Q: The target is a GrxA family glutaredoxin from Gammaproteobacteria: MQRYTIFGHQACGFCRQAKAVLESKELPFRYVDIHEEGISPADLAATVGKPVSTVPQIFHGEEYVGGYQELMQYLEQAEVA

The starting design is an antibody Fv, numbered sequentially along each chain: VH: QVQLQESGPGLVKPSETLSLTCTVSGFSLKYQFLHWVRQAPGKGLEWLGVIVHTGNEEYNTPFTSRLTISVDTSKNQFSLKLSSVTAADTAVYYCARLEDNYIAHWGQGTLVTVSS VL: EIVLTQSPDFQSVTPKEKVTITCRASQSDIWSVHWYQQKPDQSPKLLIKHSSELESGIPSRFSGSGSGTDFTLTINSLEAEDAATYYCQQGYSTPWTFGQGTKLEIK

Co-folded model of the target and the binder:
Amino acid sequence: MQRYTIFGHQACGFCRQAKAVLESKELPFRYVDIHEEGISPADLAATVGKPVSTVPQIFHGEEYVGGYQELMQYLEQAEVA
Amino acid sequence: QVQLQESGPGLVKPSETLSLTCTVSGFSLKYQFLHWVRQAPGKGLEWLGVIVHTGNEEYNTPFTSRLTISVDTSKNQFSLKLSSVTAADTAVYYCARLEDNYIAHWGQGTLVTVSS
Amino acid sequence: EIVLTQSPDFQSVTPKEKVTITCRASQSDIWSVHWYQQKPDQSPKLLIKHSSELESGIPSRFSGSGSGTDFTLTINSLEAEDAATYYCQQGYSTPWTFGQGTKLEIK
Repeated sequence: MQRYTIFGHQACGFCRQAKAVLESKELPFRYVDIHEEGISPADLAATVGKPVSTVPQIFHGEEYVGGYQELMQYLEQAEVA
Repeated sequence: QVQLQESGPGLVKPSETLSLTCTVSGFSLKYQFLHWVRQAPGKGLEWLGVIVHTGNEEYNTPFTSRLTISVDTSKNQFSLKLSSVTAADTAVYYCARLEDNYIAHWGQGTLVTVSS
Repeated sequence: EIVLTQSPDFQSVTPKEKVTITCRASQSDIWSVHWYQQKPDQSPKLLIKHSSELESGIPSRFSGSGSGTDFTLTINSLEAEDAATYYCQQGYSTPWTFGQGTKLEIK
């Protein structure tokens, strides 16, 4: 099962919401604090492959998912069977 | 077309609870974030809090003990309750729909006066 | 909490002048600010998002720039209808905060 990765920080409300959703669904993830890791907006944009203007930024494995709203859509689509 | 409209009593007595409703249309409540912002007469904008449709809330620190934001999906409505009001709570109250981390859609605002 | 301090608080301006409003953040690296215009007895209206992206339907005389702690809103050729109060806002950190506002009036 591929791991989710959340790039965020401590004062980010949507980052806390994203973490809580993945925890509640028992999905494996890593939380990367951009301040602790010294990750700039430019560093994050390079990882995403396009400009970014907000956190959280979320991946599933190597696949870019997006922010909180995109995660919710992504998770809902994965549950439709 | 996105529309937001605030409604509620324009006059509230000190120590009572201020109660407002925001009626929304033109968008699905799924994945939506509603903010409440207020503006005292002649003063600036103050963010009060946000609710996600799923019921998770976050409030501005001074309001955590007095403020409740809720959603009623059957009526396409969001509500604000602010308890123990004083004259300092007199303001125009706006509901607003978030896009990203900015507010693209504001309601018209409703003035609530706290007075004996 | 991130404090946004606008300058000036008030400015009386002549039509066709260039006007610059500044927004200074108490914390570096908030990524961006957003700018709103509020005319008397009206709701705020989004002008600029993410420091420099002009919202659809906003006249091109409005522009924004800045990074770090210093952000600006510029009106390149002021029109009478631009008399309003302008606010910056950060959405990087909760609680979300607004600048105290800058009121522009026509001379």

How does it sit?

A: The structures and binding effects here are all computed, with none measured. I label antibody residues heavy or light; the rest are the target's. Helical Phe14 lies against heavy Phe33, heavy Leu98 and light Trp96. Heavy Tyr31 rests on the helix carrying Met72, while heavy Lys30 and heavy Glu58 form salt bridges with Glu76 and Arg16, respectively. Light Trp31 covers the loop from Val52 to Val55, and light Tyr92 meets His9 and His35.

Q: Heavy Phe33 packs against Phe14, Tyr68 and Gln69, and heavy Asn56 hydrogen-bonds to Gln17. So if I introduce heavy F33M+N56H, does binding go down?

A: No, predicted binding holds steady, and the start remains the current lead. Methionine keeps Phe14 and Tyr68, while histidine only grazes Gln17. A flexible hydrophobic chain may substitute adequately for the ring.

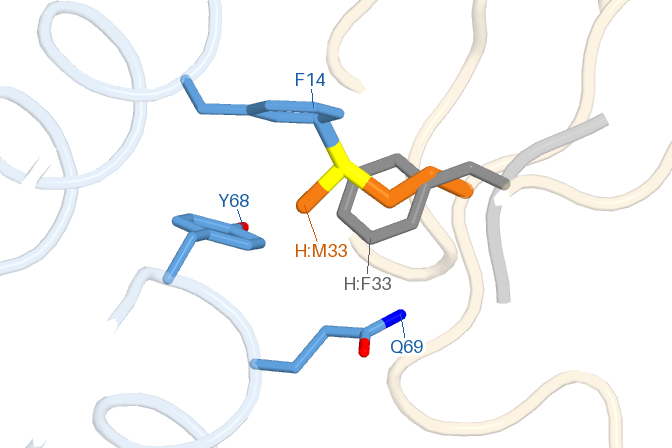
Heavy F33M is shown with the old side chain gray, the new one orange, and target Phe14, Tyr68 and Gln69 blue. In every panel, a dashed line is a polar contact in that particular model; the text counts only contacts that most of the models share.

Q: Light Tyr92 packs against and hydrogen-bonds to both His9 and His35. Is the effect of light Y92W on affinity positive, negative, or null?

A: Null, as modelled. Tryptophan keeps His9 and trades His35 for Ile34 and Val55, while light Asp29 picks up His35. The exchanges seem to balance.

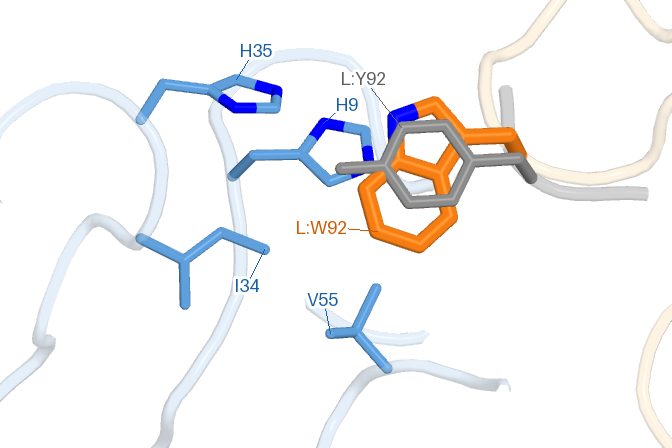
Light Y92W is shown with His9, Ile34, His35 and Val55.

Q: Back to heavy Phe33, against Phe14, Tyr68 and Gln69. Does heavy F33K improve binding, or is it a liability?

A: Neither; it's predicted to be neutral. Lysine retains only Phe14, but heavy Val52 gains Gln17 and heavy Asp100 gains target Thr54, perhaps compensating.

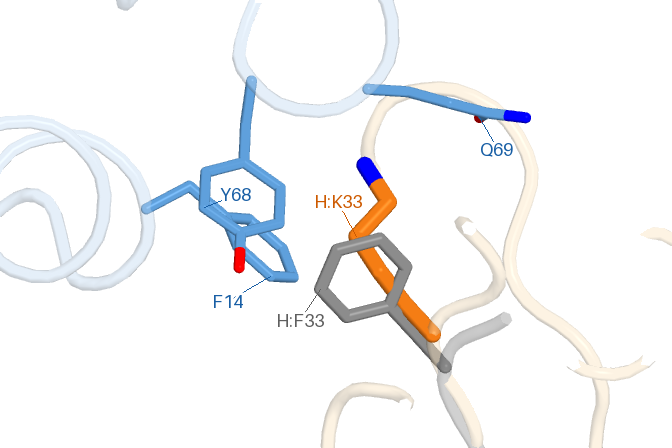
Heavy F33K is shown with Phe14, Tyr68 and Gln69.

Q: Take that same ring plus heavy Glu57, which has no steady contact. True or false: heavy F33K+E57T would outperform the current lead.

A: False, the two are expected to tie, so the start stays. Lysine again meets Phe14, and threonine merely brushes Gln17, probably too lightly to matter.

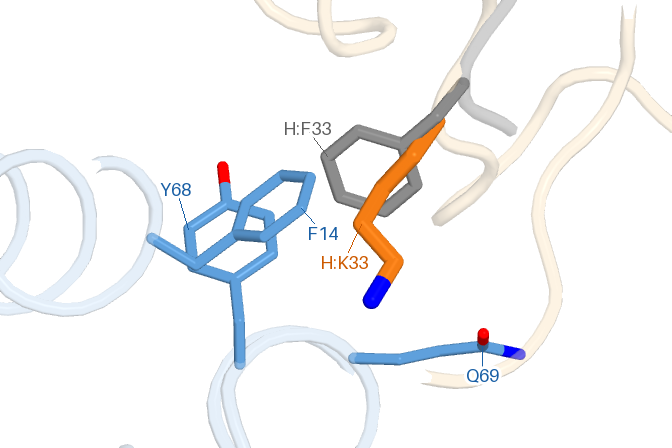
Heavy F33K appears beside Phe14, Tyr68 and Gln69.

Q: Heavy Phe33 and heavy Leu98, in CDR-H3, both lean on Phe14. How does heavy F33K+L98S alter recognition?

A: Predicted recognition improves greatly, making this the current lead. Serine has no steady contact, but lysine reaches Phe14 and Gln69, and heavy Val50 and heavy Val52 close onto Phe14. Light Thr94 loses hydrogen bonds to Arg16 and, in part, Ala11. Since heavy F33K alone ties, the serine matters, at least alongside lysine. Removing bulk may let Phe14 settle against the heavy chain.

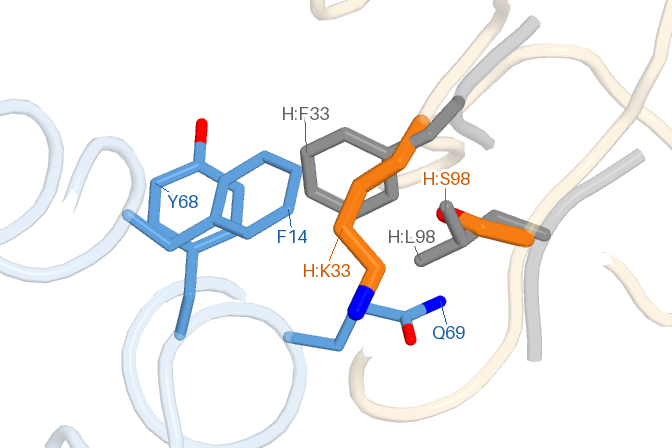
Heavy F33K+L98S is shown with Phe14, Tyr68 and Gln69.

Q: Heavy Thr54, in CDR-H2, just grazes Met72. I'm deciding whether to order heavy T54G. Does it bind better or worse than the current lead?

A: Better, by prediction, so it joins heavy F33K+L98S in the current lead. Glycine skims Val21, Tyr68 and Met72, and heavy Asn56 now bonds to Gln17 through its backbone. Glycine's flexibility may ease the loop against the helices.

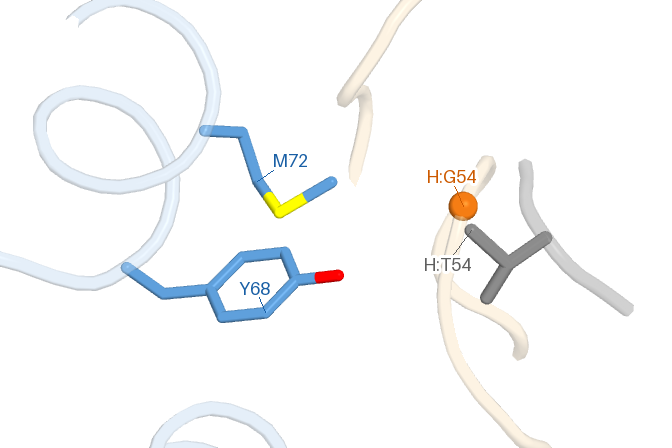
Heavy T54G is shown with Tyr68 and Met72.

Q: Heavy Asn101 rests on target Thr54, and light Ser93 brushes His9 and Ala11. If I introduce heavy N101Y + light S93G, does binding go down?

A: Yes, predicted binding drops sharply. Tyrosine adds Phe14 and Val55 contacts, glycine grazes Ala11, and heavy Val50 loses Phe14. The ring may crowd that site, though neither change is isolated.

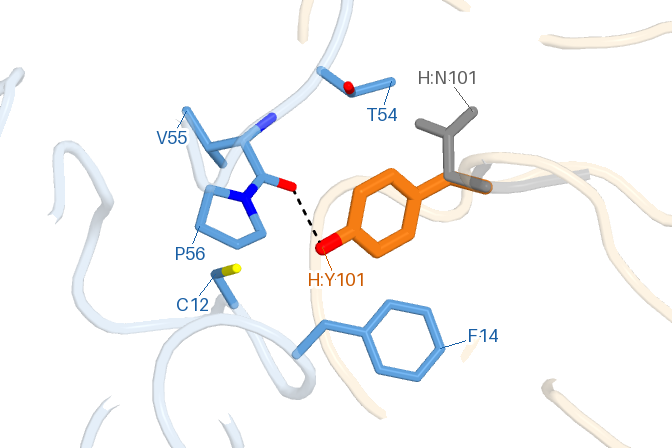
Heavy N101Y is shown with target Cys12, Phe14, Thr54, Val55 and Pro56.

Q: Heavy Gly54 skims the helices, and heavy Asn101 meets target Thr54. Is the effect of heavy G54S+N101G positive, negative, or null?

A: Strongly negative, as computed. Serine only brushes Tyr68, and the new glycine hardly reaches target Thr54. Lost packing, lost loop freedom or both could be responsible.

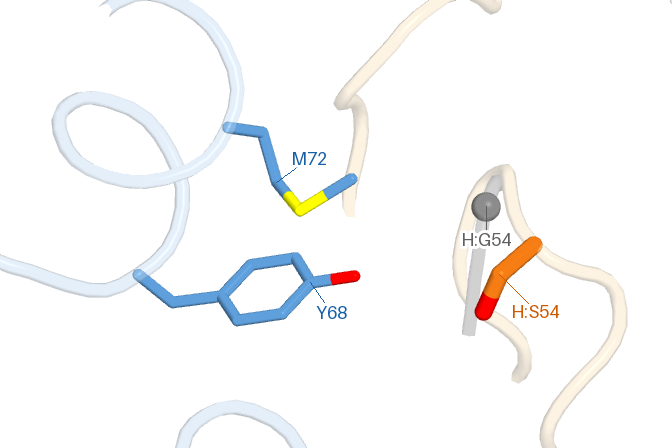
Heavy G54S is shown with Tyr68 and Met72.

Q: Heavy Tyr31 lies along Met72, Gln73 and Glu76, hydrogen-bonding to Gln69 and Glu76. Changing it along with heavy Asn101, on target Thr54, does heavy Y31R+N101D help, or is it a liability?

A: It's a predicted liability. Arginine forms a salt bridge with Glu76 and aspartate keeps target Thr54, but light Trp96 loses Phe14. The new charge pair may not repay the lost packing; either change could be at fault.

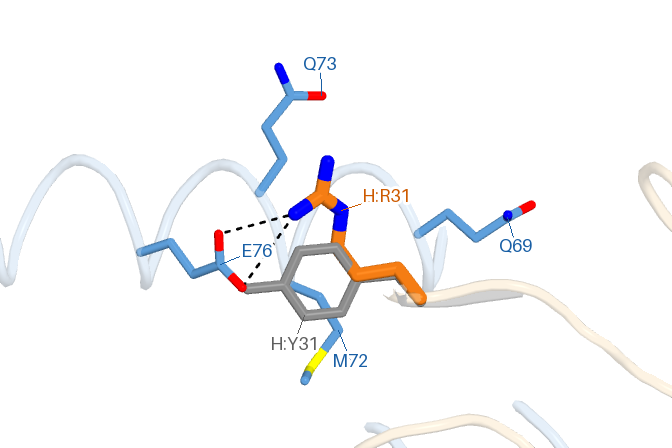
Heavy Y31R is shown with Gln69, Met72, Gln73 and Glu76.

Q: Heavy Gly55 grazes Gln17 and Tyr68, and light Thr94 hydrogen-bonds to the backbones of Ala11 and Gly13. True or false: heavy G55W + light T94M would outperform the current lead.

A: False, it's expected to fall far short. Tryptophan makes only glancing contacts. Methionine touches Gly13 and Phe14 but lacks the Gly13 hydrogen bond, and light Trp96 loses Phe14. Either larger residue might disturb the fit.

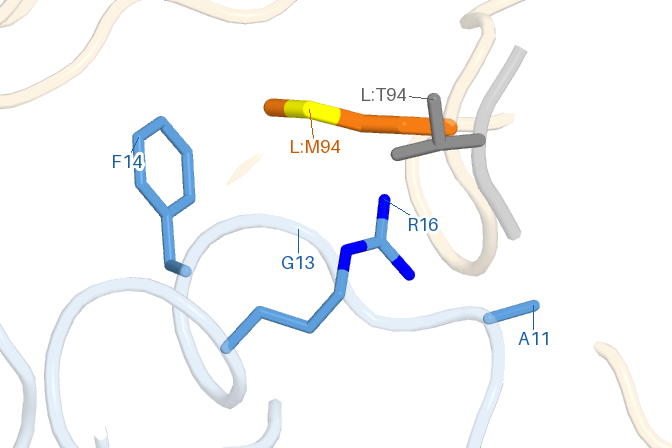
Light T94M is shown with Ala11, Gly13, Phe14 and Arg16.

Q: With heavy Asn101 resting on target Thr54, how does heavy N101Q alone alter recognition?

A: Modelled recognition worsens greatly. Glutamine keeps that contact and adds a hydrogen bond to the Val55 backbone, so the contacts don't explain the drop.

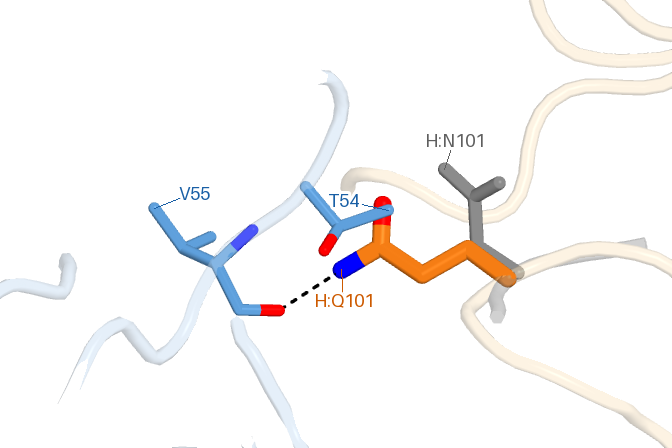
Heavy N101Q is shown with target Thr54 and Val55.

Q: Heavy Tyr31 spans Gln69, Met72, Gln73 and Glu76. If I order heavy Y31T, should I expect better or worse binding?

A: Expect much worse. Threonine keeps Met72 and the backbone bond to Gln69 but loses Gln73 and Glu76. It is probably too short to follow the helix.

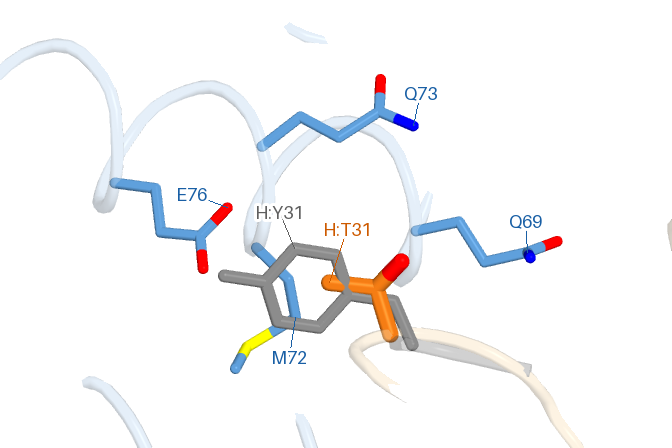
Heavy Y31T is shown with Gln69, Met72, Gln73 and Glu76.

Q: Heavy Glu57 now lightly touches Gln17. If I introduce heavy E57T, does binding go down?

A: No, it holds steady in the prediction, and the current lead stays. Threonine touches Gln17 just as lightly, suggesting a peripheral position.

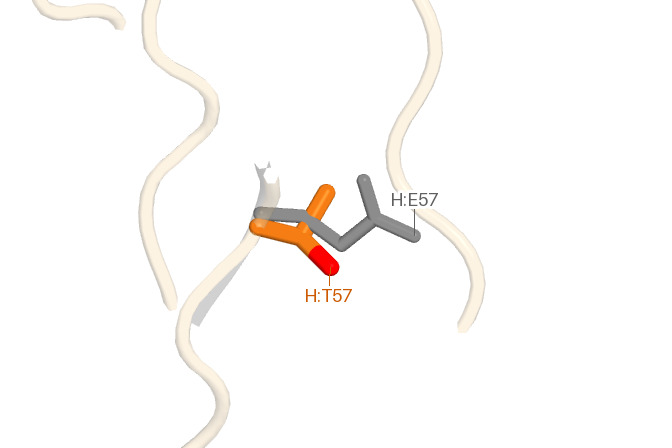
Heavy E57T is shown with no target residue close enough to draw.

Q: Heavy Glu57 borders Gln17, while light Tyr92 holds His9 and His35. Is the effect of heavy E57Y + light Y92T positive, negative, or null?

A: Strongly negative, by prediction. This trial gives no reliable placement from which to read contacts. Losing the light-chain ring is a plausible cause, but only a guess.

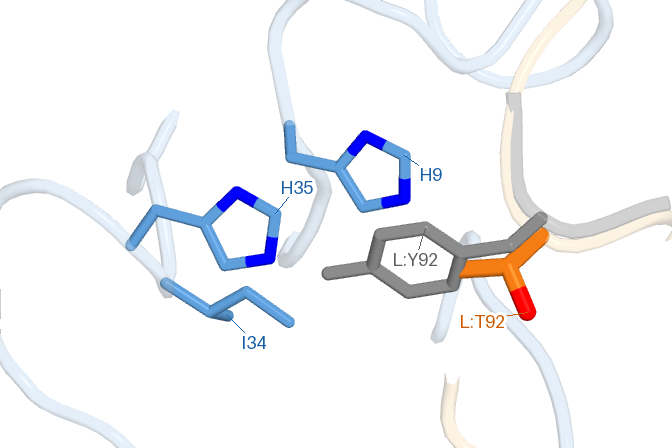
Light Y92T is shown with His9, Ile34 and His35.

Q: Heavy Asp100 sits against target Thr54. Does heavy D100N improve binding, or is it a liability?

A: It's a liability, as modelled. Asparagine keeps the contact and light His50 gains a hydrogen bond to Ser53, but heavy Tyr31 loses Gln73 and heavy Val52 loses Gln17. With the shape so similar, the charge may matter.

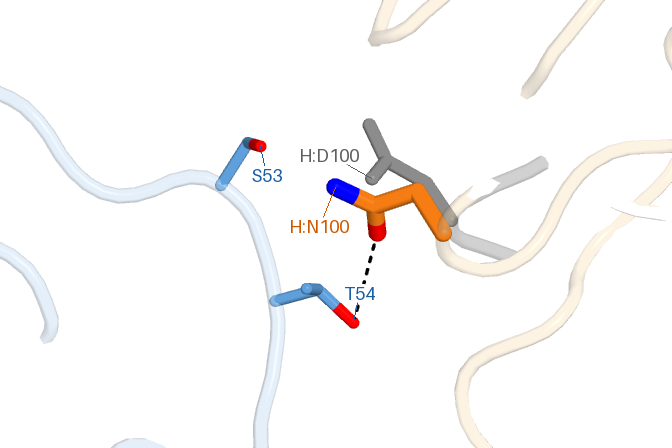
Heavy D100N is shown with target Ser53 and Thr54.

Q: For that same aspartate on target Thr54, true or false: heavy D100I would outperform the current lead.

A: False, it's predicted to underperform badly. Isoleucine touches Phe14 as well as target Thr54. Both replacements remove the charge, and this one's branched bulk may cost more.

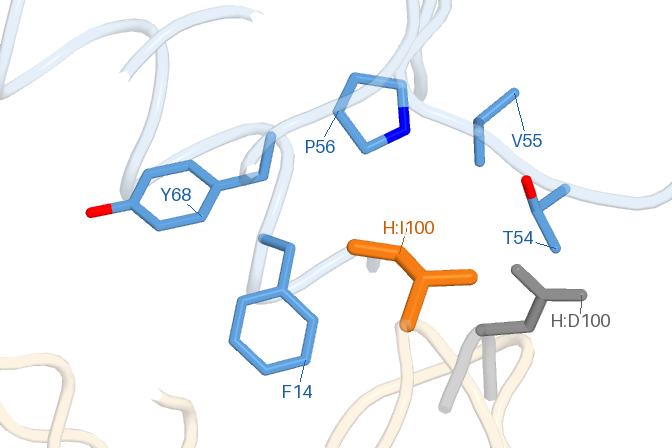
Heavy D100I is shown with target Phe14, Thr54, Val55, Pro56 and Tyr68.

Q: Light Tyr92 holds His9 and His35, and light Thr94 bonds to Ala11 and Gly13. How does light Y92E+T94L alter recognition?

A: Computed recognition is far worse. Glutamate only skirts the loop around Ala11, leucine rests on Gly13, and light Trp96 loses Phe14. Both positions give up their hydrogen bonds, which likely loosens CDR-L3's hold.

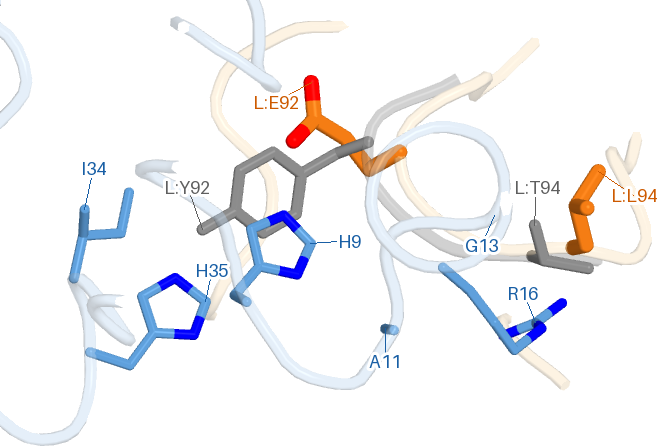
Light Y92E+T94L is shown with His9, Ala11, Gly13, Arg16, Ile34 and His35.

Q: Heavy Val52 nestles against Phe14, Gln17 and Tyr68, and light Ser93 grazes His9 and Ala11. I'm considering ordering heavy V52S + light S93E. Does it bind better or worse?

A: Far worse, by prediction. Serine hydrogen-bonds to Gln17 and Tyr68 but leaves Phe14, while glutamate presses on Ala11. Lost hydrophobic cover or the added charge could explain it.

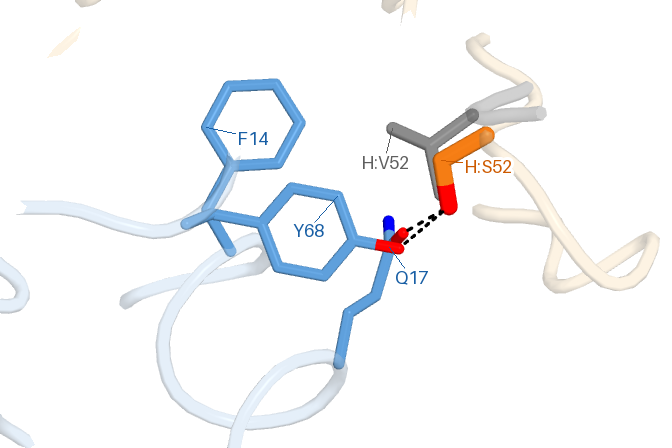
Heavy V52S is shown with Phe14, Gln17 and Tyr68.

Q: Which design comes out best overall?

A: Heavy F33K+T54G+L98S, predicted to bind far better than the start, with moderate confidence in its interface: VH: QVQLQESGPGLVKPSETLSLTCTVSGFSLKYQKLHWVRQAPGKGLEWLGVIVHGGNEEYNTPFTSRLTISVDTSKNQFSLKLSSVTAADTAVYYCARSEDNYIAHWGQGTLVTVSS VL: EIVLTQSPDFQSVTPKEKVTITCRASQSDIWSVHWYQQKPDQSPKLLIKHSSELESGIPSRFSGSGSGTDFTLTINSLEAEDAATYYCQQGYSTPWTFGQGTKLEIK

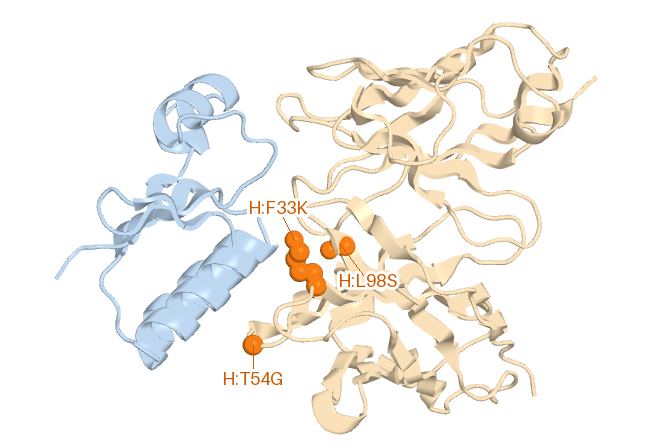
The whole final complex is shown with the target pale blue, the binder pale orange, and side chains that differ from the start as orange spheres.

Q: What does this target want from a binder?

A: The predictions favor surrounding Phe14 with heavy Val50, heavy Val52, light Trp96 and the long chain of heavy Lys33, with small residues at heavy 98 and heavy 54. Around that core, they favor tyrosine at heavy 31 along the helix, an aromatic ring at light 92, and probably a hydrogen-bonding threonine at light 94. Beside target Thr54, they prefer the short, polar heavy Asp100 and heavy Asn101. Light Trp31 and the salt bridges from heavy Lys30 and heavy Glu58 also carry the interface, though no trial changes them.

They argue against enlarging heavy 101, removing the charge at heavy 100 or shortening heavy 31. Extra contacts alone are a poor guide, since several variants gain them and still lose predicted affinity.